A proline in a loop of the target, a YfaZ family protein from Oleiphilus messinensis, stood out at the site where a 77-residue minibinder was modelled to dock.

Target sequence: MLLIFTTASTTSIASDLTVTLSNKSAGIDITPLPPSSQIHTEIGYLRHENSRHLYHADLHAQGQTVIANLPATTGLGFRTMVFDEKNVDGISAGFGGFINLNIPEVPGLSVAGSLHIAPSILSFSDLSGYQWIDLKSRYRVIQNADLLVGYRYVHSGLEEMDNRTIESSFYVGLRYLF

Starting binder: MRLPDPRRRVRIPGEPPLDLVIVEPRRPTQAAAVLDGRPARVLFADDGSGRIIWIQVDGRTYLYDPEDDTLRLLAAA

The predicted pose of the binder on its target:
């Protein structure tokens, strides 16, 4: 009996990969650590039209809770953004978090949201801060893949230039769980 | 299935043991169960992995630890 439970506890998958597509952008995101980890990391890249490149790397403390009687995974921590568009570039570190809610009434459905805000004092080169909001719904279409739809909003200040909405679009995507 | 025996004895620390019985075949992300005669749902995070197992009964959500068969009540956020 003990050997069976020990074997079961060692089979966890550690990562997932998400690809997204909107009318003006395409993205890829990698989450190396599972939701059971106390640490959440995420690395992402978003290519927008006009040769705009947006990278991010996240580090959050992660845990399990209940929100409105829904099982939830939540995180709080940091997102660093790297922006590159022709002769404009910058890096900015922000703080924020995410919430993922499982909807047991519809098996396979979850909804998630995140918010990160970067102040100007943690922004360098051509950036003077950012606001990054993401809202999505995920549905498990097969054993290890989700179909997802969402909305992504990224707004940033640029030194000596107008503030700029970097991304504001609805997207569709696929999430593969290893 | 992360719960290979369809009937298991589980406990909430400080309380008498409870019987957990799986009553429907597992779907990708959840299974129907009965906990001491009360309807319950067993939910799996990251379908197929079983790294996080929640049990919901009577409007309460517990984390299940399969290594020692304990349930821990999750505080609402």
């Amino acid at each position: 009996m003990l050997l069976i439970f020990t074997t079961a506890s060692t089979t966890s998958i550690a990562s997932d990969l998400t690809v997204t597509l909107s009318n003006k952008s395409a993205g890829i995101d990698i989450t190396p650590l599972p939701p059971s980890s106390q640490i959440h990391t995420e690395i992402g890249y978003l290519r927008h039209e006009n040769s705009r490149h947006l990278y991010h790397a996240d580090l959050h403390a992660q845990g399990q809770t209940v929100i409105a009687n829904l099982p939830a995974t939540t995180g709080l921590g940091f997102r660093t953004m790297v922006f590159d568009e022709k002769n404009v570039d910058g890096i900015s570190a922000g703080f924020g978090g995410f919430i993922n809610l499982n909807i047991p009434e519809v098996p396979g459905l979850s909804v998630a949201g995140s918010l990160h805000i970067a102040p100007s004092i943690l922004s360098f080169s051509d950036l003077s801060g950012y606001q990054w909001i993401d809202l999505k719904s995920r549905y498990r279409v097969i054993q290890n893949a989700d179909l997802l739809v969402g909305y992504r909003y990224v707004h940033s200040g640029l030194e000596e230039m107008d503030n700029r909405t970097i991304e504001s679009s609805f997207y569709v995507g696929l999430r593969y769980l290893f | 299935m992360r719960l290979p025996d369809p009937r298991r004895r589980v406990r909430i620390p400080g309380e008498p043991p409870l019987d957990l019985v799986i009553v429907e075949p597992r779907r990708p992300t959840q299974a129907a169960a009965v906990l001491d005669g009360r309807p319950a749902r067993v939910l799996f995070a990251d379908d197929g992995s079983g790294r996080i197992i929640w049990i919901q009964v009577d409007g309460r959500t517990y984390l299940y630890d399969p290594e020692d068969d304990t349930l821990r009540l999750l505080a609402a956020a």

That proline, P104, met binder residues Q30, R41 and L43. Elsewhere, binder W54 lay against target Q64 and P71, and the binder's tail ran beside target T65 and V66. All structures and outcomes here were computed, and none was checked by experiment. Each variant was made from the best design so far, called the parent.

## Variant 1: R26L

R26L was predicted to bind better and became the parent. The arginine, on the binder's second strand, had no lasting partner, whereas the leucine settled against target P107 as the pose shifted. A compact hydrophobic side chain probably suited the nonpolar proline ring.

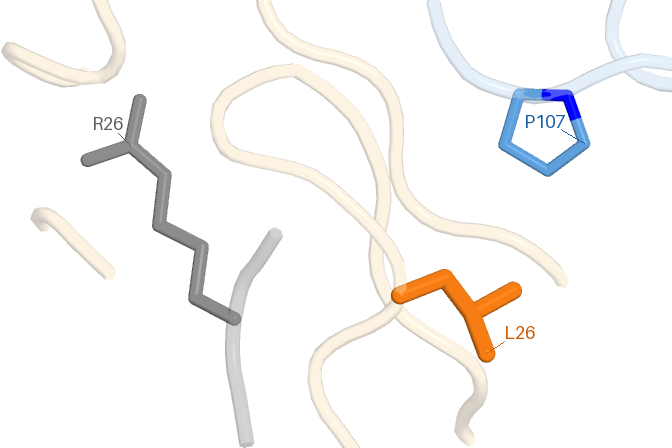
R26L beside target P107, with the old binder laid onto the new pose, the old side chain gray, the new one orange and the target blue. Only one of the repeated predictions is pictured each time, with dashes for its possible hydrogen bonds; the text counts only contacts that most of the models share.

## Variant 2: D46Q

D46Q was expected to reduce affinity sharply and was dropped. The aspartate, in a binder loop, had rested on target P35; with glutamine, the binder could not be placed reliably. The edit both removed a charge and lengthened the side chain, and either could have mattered.

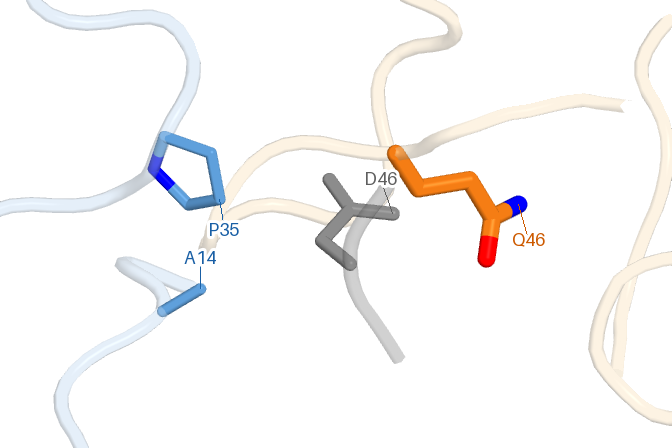
D46Q laid onto the parent's pose, near target A14 and P35.

## Variant 3: G59Y

With G59Y, the design was predicted to bind far worse, so the parent stayed. The loop glycine had only grazed target N69, and the variant had no convincing docked arrangement. The loop may have needed glycine's backbone freedom or lacked room for a ring.

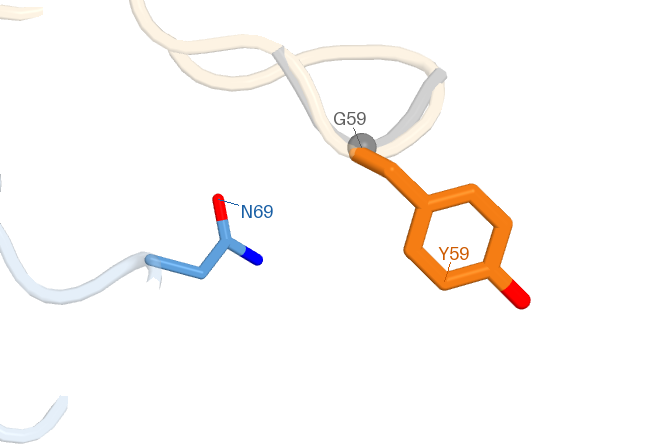
G59Y on the parent's pose, beside target N69.

## Variant 4: Q30A+A45G+A77G

Q30A+A45G+A77G was predicted to bind much more weakly and was discarded. Binder Q30, on the third strand, had hydrogen-bonded to the backbone of target P104 and lain against P104 and P107, while neither alanine had a steady contact. The variant's placement was uncertain. Losing the glutamine's amide was a plausible cause, although the new glycines could also have loosened the binder.

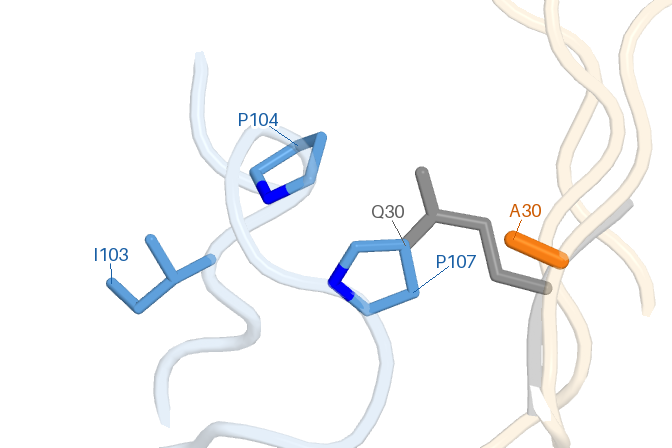
Q30A with target I103, P104 and P107.

## Variant 5: G48R

G48R was expected to enhance affinity and was carried forward. The glycine had made no consistent contact from its loop, but arginine reached F178, the target's last residue. Its length probably helped, since arginine can lay both its hydrocarbon stem and its flat charged tip against a neighbor.

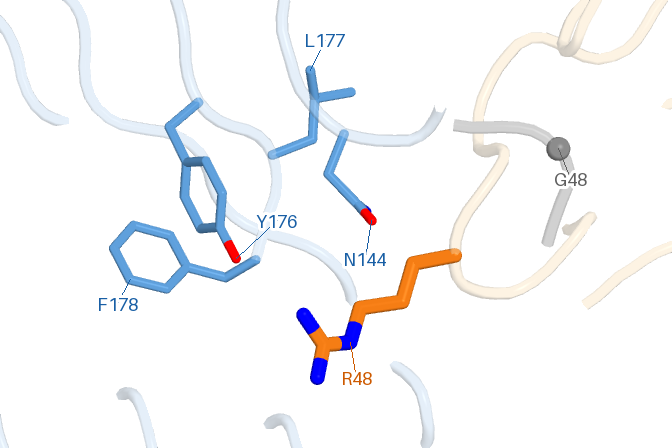
G48R near target N144, Y176, L177 and F178, with the old binder laid onto the new pose.

## Variant 6: R2I+R41A+L43Y+L74D

R2I+R41A+L43Y+L74D was predicted to bind far worse and was not kept. On the parent's fourth strand, R41 had touched target P104 and formed a salt bridge with E105, while L43 lay against target P71 and P104. Binder L74 had met target T65, and R2 had no regular partner. No dependable pose emerged. A lost charge pair, crowding by tyrosine or an acid in place of nonpolar packing could each have contributed.

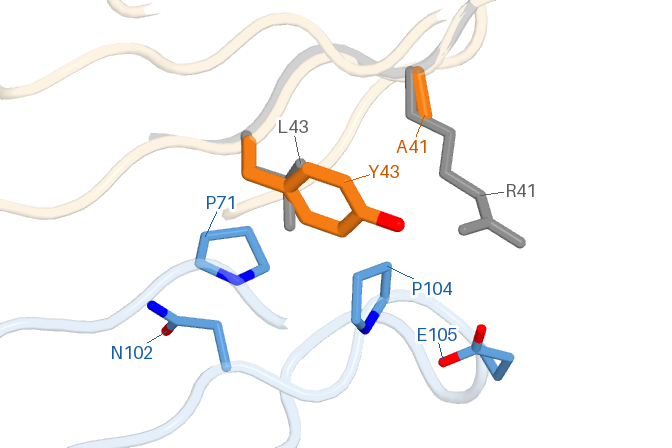
L43Y and R41A on the parent's pose, with target P71, N102, P104 and E105.

## Variant 7: Q30D

Q30D alone was expected to reduce affinity greatly, and glutamine was retained. The parent's hold on target P104 and P107 gave way to an unresolved pose. Aspartate is shorter than glutamine and cannot donate a hydrogen bond to a backbone carbonyl, so reach and the neutral amide probably both mattered.

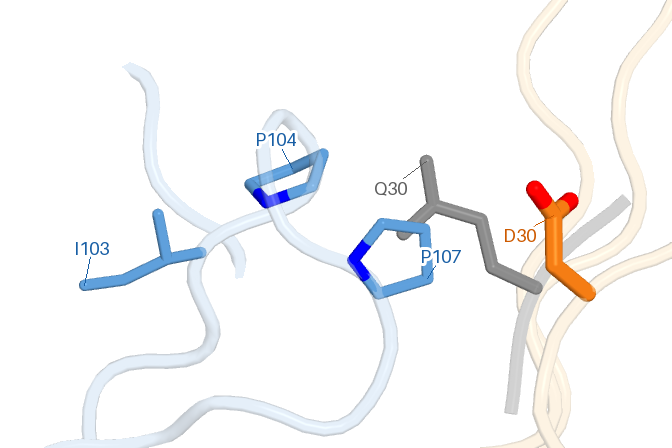
Q30D beside target I103, P104 and P107.

## Variant 8: W54F

W54F left predicted affinity about unchanged and was not adopted. From the fifth strand, either ring covered target Q64 and P71. Binder T61 gained target P71 and L74 gained Q64, while binder L43 lost P71 and P28 lost R140. The smaller aromatic ring apparently sufficed.

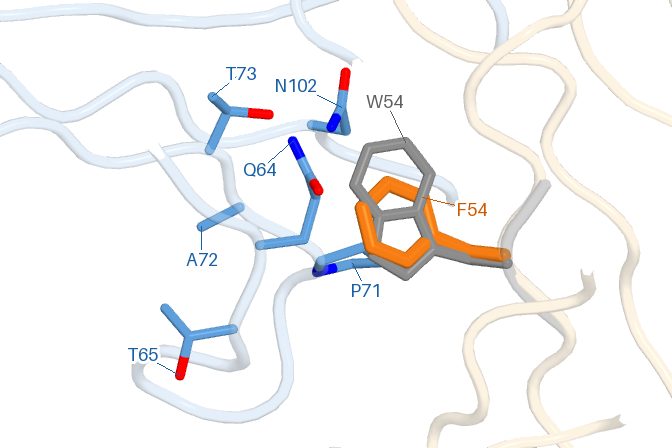
W54F among target Q64, T65, P71, A72, T73 and N102.

## Variant 9: D46E

The D46E variant was predicted to bind much more weakly, leaving the parent in place. Aspartate had skimmed target P34, P35 and S36; the glutamate instead made a backbone hydrogen bond to target R140. Binder T29 gained target G108, but binder L26 and P28 lost P107 and Q143, respectively. Since glutamine had also fared badly, extra length seemed the likelier problem, whatever the charge.

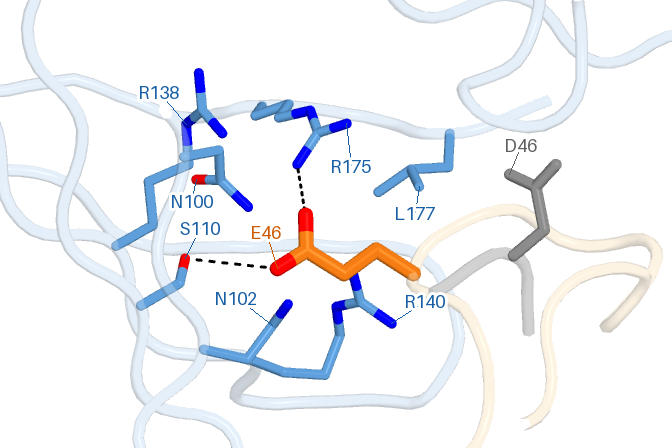
D46E with nearby target residues including N102, R138, R140 and R175.

## Variant 10: R27S+I52P+E67D

R27S+I52P+E67D was predicted to bind more tightly and became the parent. Serine kept the second strand's contact with target P107, proline gave up the isoleucine's contacts with target P35, S36 and Q64, and binder position 67 remained unengaged. Binder D46 gained a salt bridge with target R140, and binder R41 and L43 gained packing against E105 and N102, respectively, though Q56 lost its hydrogen bond to target N69. The benefit may have been indirect and could not be assigned to one edit.

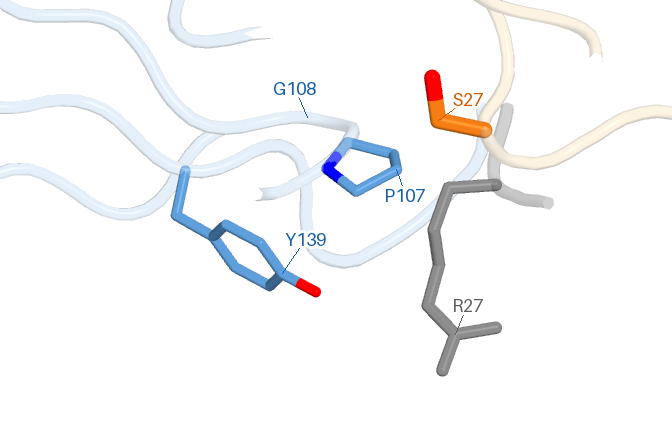
R27S beside target P107, G108 and Y139.

## Variant 11: A75P

A75P was expected to reduce affinity substantially and was set aside. The tail alanine had no stable contact, whereas the proline met target R140 in a different pose. Proline restricts the backbone, which in this parent may have favored a poorer docking arrangement despite the new contact.

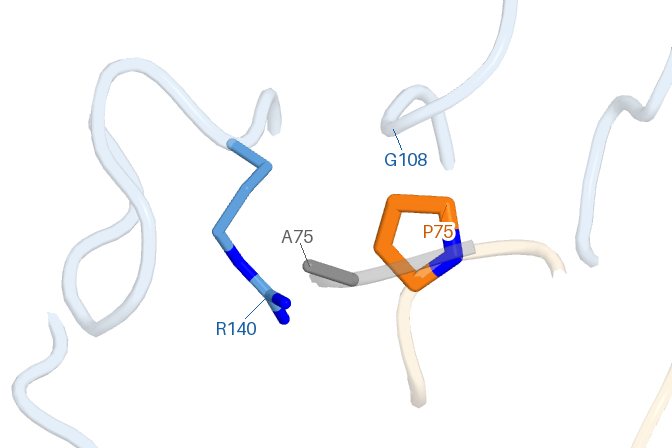
A75P near target G108 and R140, with the old binder laid onto the new pose.

## Variant 12: Q30M+R60F+L74F

Q30M+R60F+L74F was predicted to bind far worse, and the parent stood. Binder Q30 had bonded to the backbone of target P104, R60 on the sixth strand had brushed target N69, and L74 had leaned on target T65. The variant could not be docked with confidence. Methionine's lack of an amide fitted the earlier losses at position 30, but the bulky phenylalanines could not be excluded.

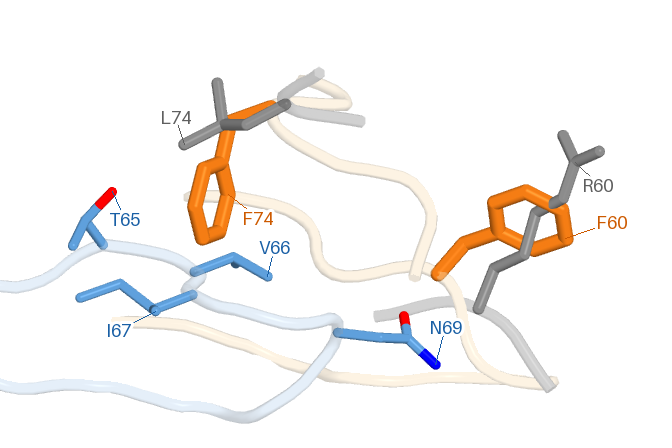
L74F and R60F on the parent's pose, with target T65, V66, I67 and N69.

## Variant 13: A45P+W54F+A75P

Together, A45P+W54F+A75P were expected to enhance affinity, and all were kept. Binder A45 had only brushed target S36, whereas P45 lay against target N102 and made a backbone hydrogen bond to R140. F54 still covered target Q64 and P71 but lost the tryptophan's contact with A72 and its bond to the T65 backbone. P75 lightly touched target T65 and V66.

As the pose shifted, binder P28, T29 and P52 gained target I142, R140 and P35, respectively, while the contacts gained in variant 10 disappeared. A45P was the only previously untried edit, but it was never tested alone. The contrast with variant 11 suggested that the effect of A75P depended on its surroundings.

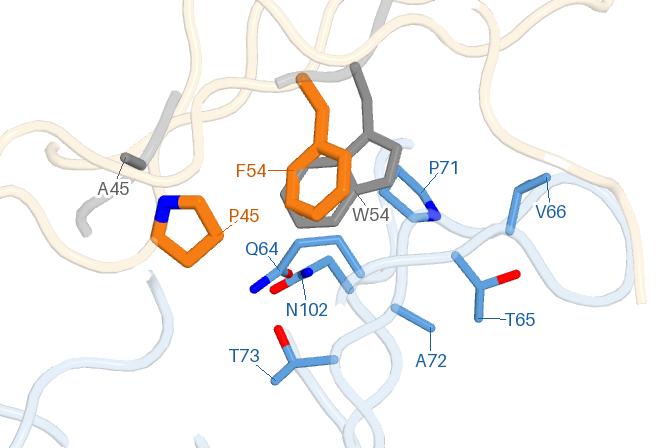
W54F and A45P with target residues including Q64, T65, P71 and N102.

## Variant 14: A76P

A76P was predicted to bind about as well as the parent, which was retained. Both residues just reached target V66 from the binder's tail. Neighboring A77 picked up target T65, without evident benefit.

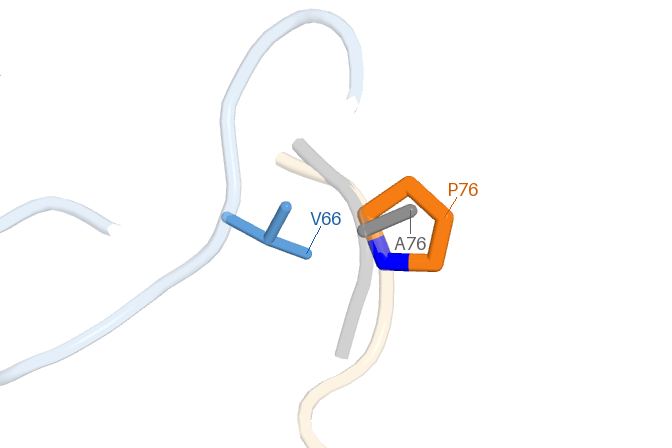
A76P beside target V66.

## Variant 15: D5E

D5E made no appreciable difference to expected affinity and was not carried forward. Neither acid engaged the target steadily from this loop near the binder's amino terminus, which probably explained the indifference.

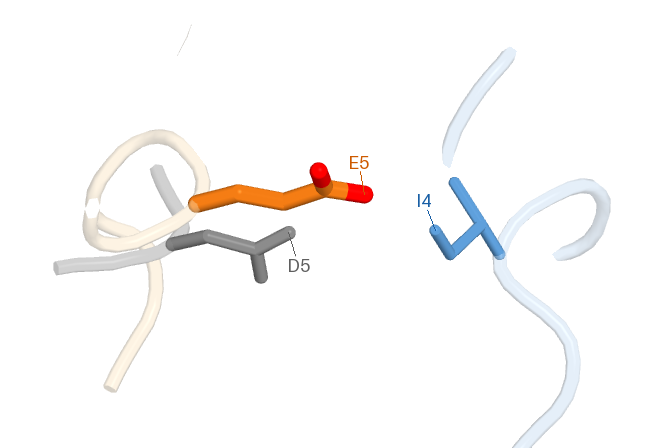
D5E with target I4.

## Variant 16: S49P+R51A+D68T+A76P

S49P+R51A+D68T+A76P was predicted to bind better and became the parent. Among these loop edits, A51 sat against target P35, which the arginine had merely skimmed. P49 and P76 made only glancing contacts, and T68 had no steady one. Binder R48 traded packing on target F178 for P35, A77 gained target T65, and P52 lost target P35 and S36. A smaller side chain and stiffer loops may have improved the fit, although A76P alone had been neutral.

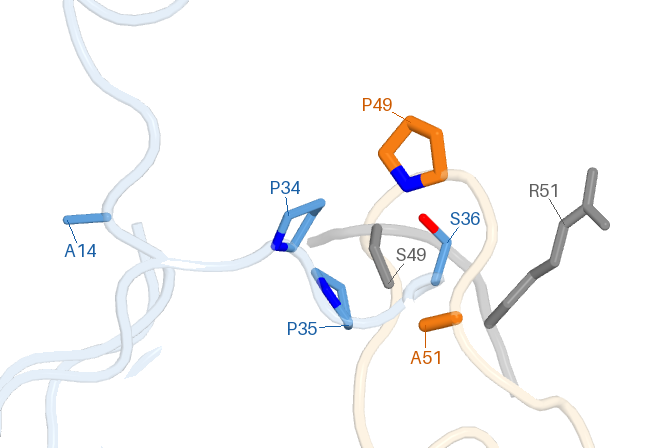
S49P and R51A near target A14, P34, P35 and S36.

## Variant 17: T29W+R48S+P52N

T29W+R48S+P52N was predicted to bind much more weakly and was rejected. Binder R48 had formed a salt bridge with target D16, hydrogen-bonded to the backbones of S15 and F178, and lain against P35 and L177. Serine scarcely reached F178. W29 kept target R140 and added P107 and G108, while N52 kept target Q64 and added S36 and a bond to the P35 backbone.

In the shifted pose, binder D46 paired with target R140 and R175 and touched L177, but binder L26 and S27 left target P107, and S27 lost its bond to G108. The new contacts apparently could not make up for those lost, though no edit was isolated.

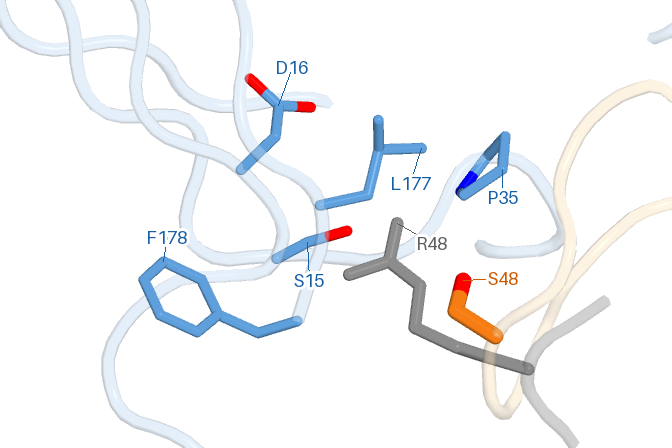
R48S with target S15, D16, P35, L177 and F178.

## The final design and what the target favored

Variant 16 was the best overall and was predicted to bind far better than the start, with a confidently modelled interface. It carried R26L+R27S+A45P+G48R+S49P+R51A+I52P+W54F+E67D+D68T+A75P+A76P.

Final binder: MRLPDPRRRVRIPGEPPLDLVIVEPLSPTQAAAVLDGRPARVLFPDDRPGAPIFIQVDGRTYLYDPDTDTLRLLPPA

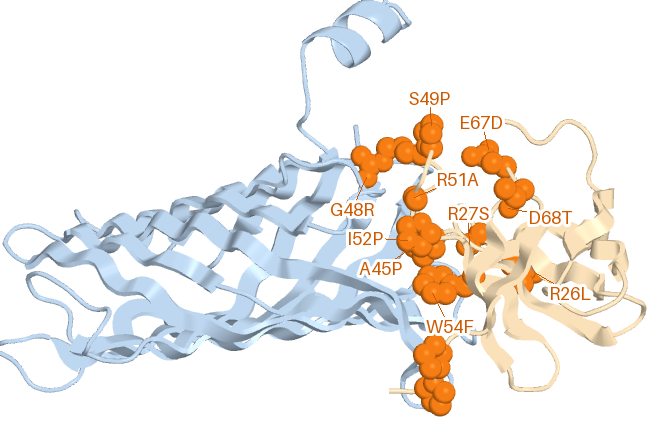
The final complex, with the target pale blue, the binder pale orange and side chains that differ from the start as orange spheres.

The predictions favored a binder that covered the target's prolines with nonpolar surface and hydrogen-bonded to the nearby backbone. At the target's P104–P107 loop, that meant leucine at binder position 26 and glutamine at 30, accompanied by S27, L43 and an R41 paired with target E105. Target Q64 and P71 accepted either tryptophan or phenylalanine at binder position 54, with L74 alongside. Arginine was favored at 48, where it ultimately reached target D16 and F178, and the short aspartate at 46.

The predictions argued against replacing binder Q30, lengthening D46 or putting tyrosine at 59. On weaker evidence from combined edits, they also argued against shortening R48 or disturbing R41, L43 and L74. Loop prolines featured in several improvements, but only alongside other edits, so each needed judging in its own context.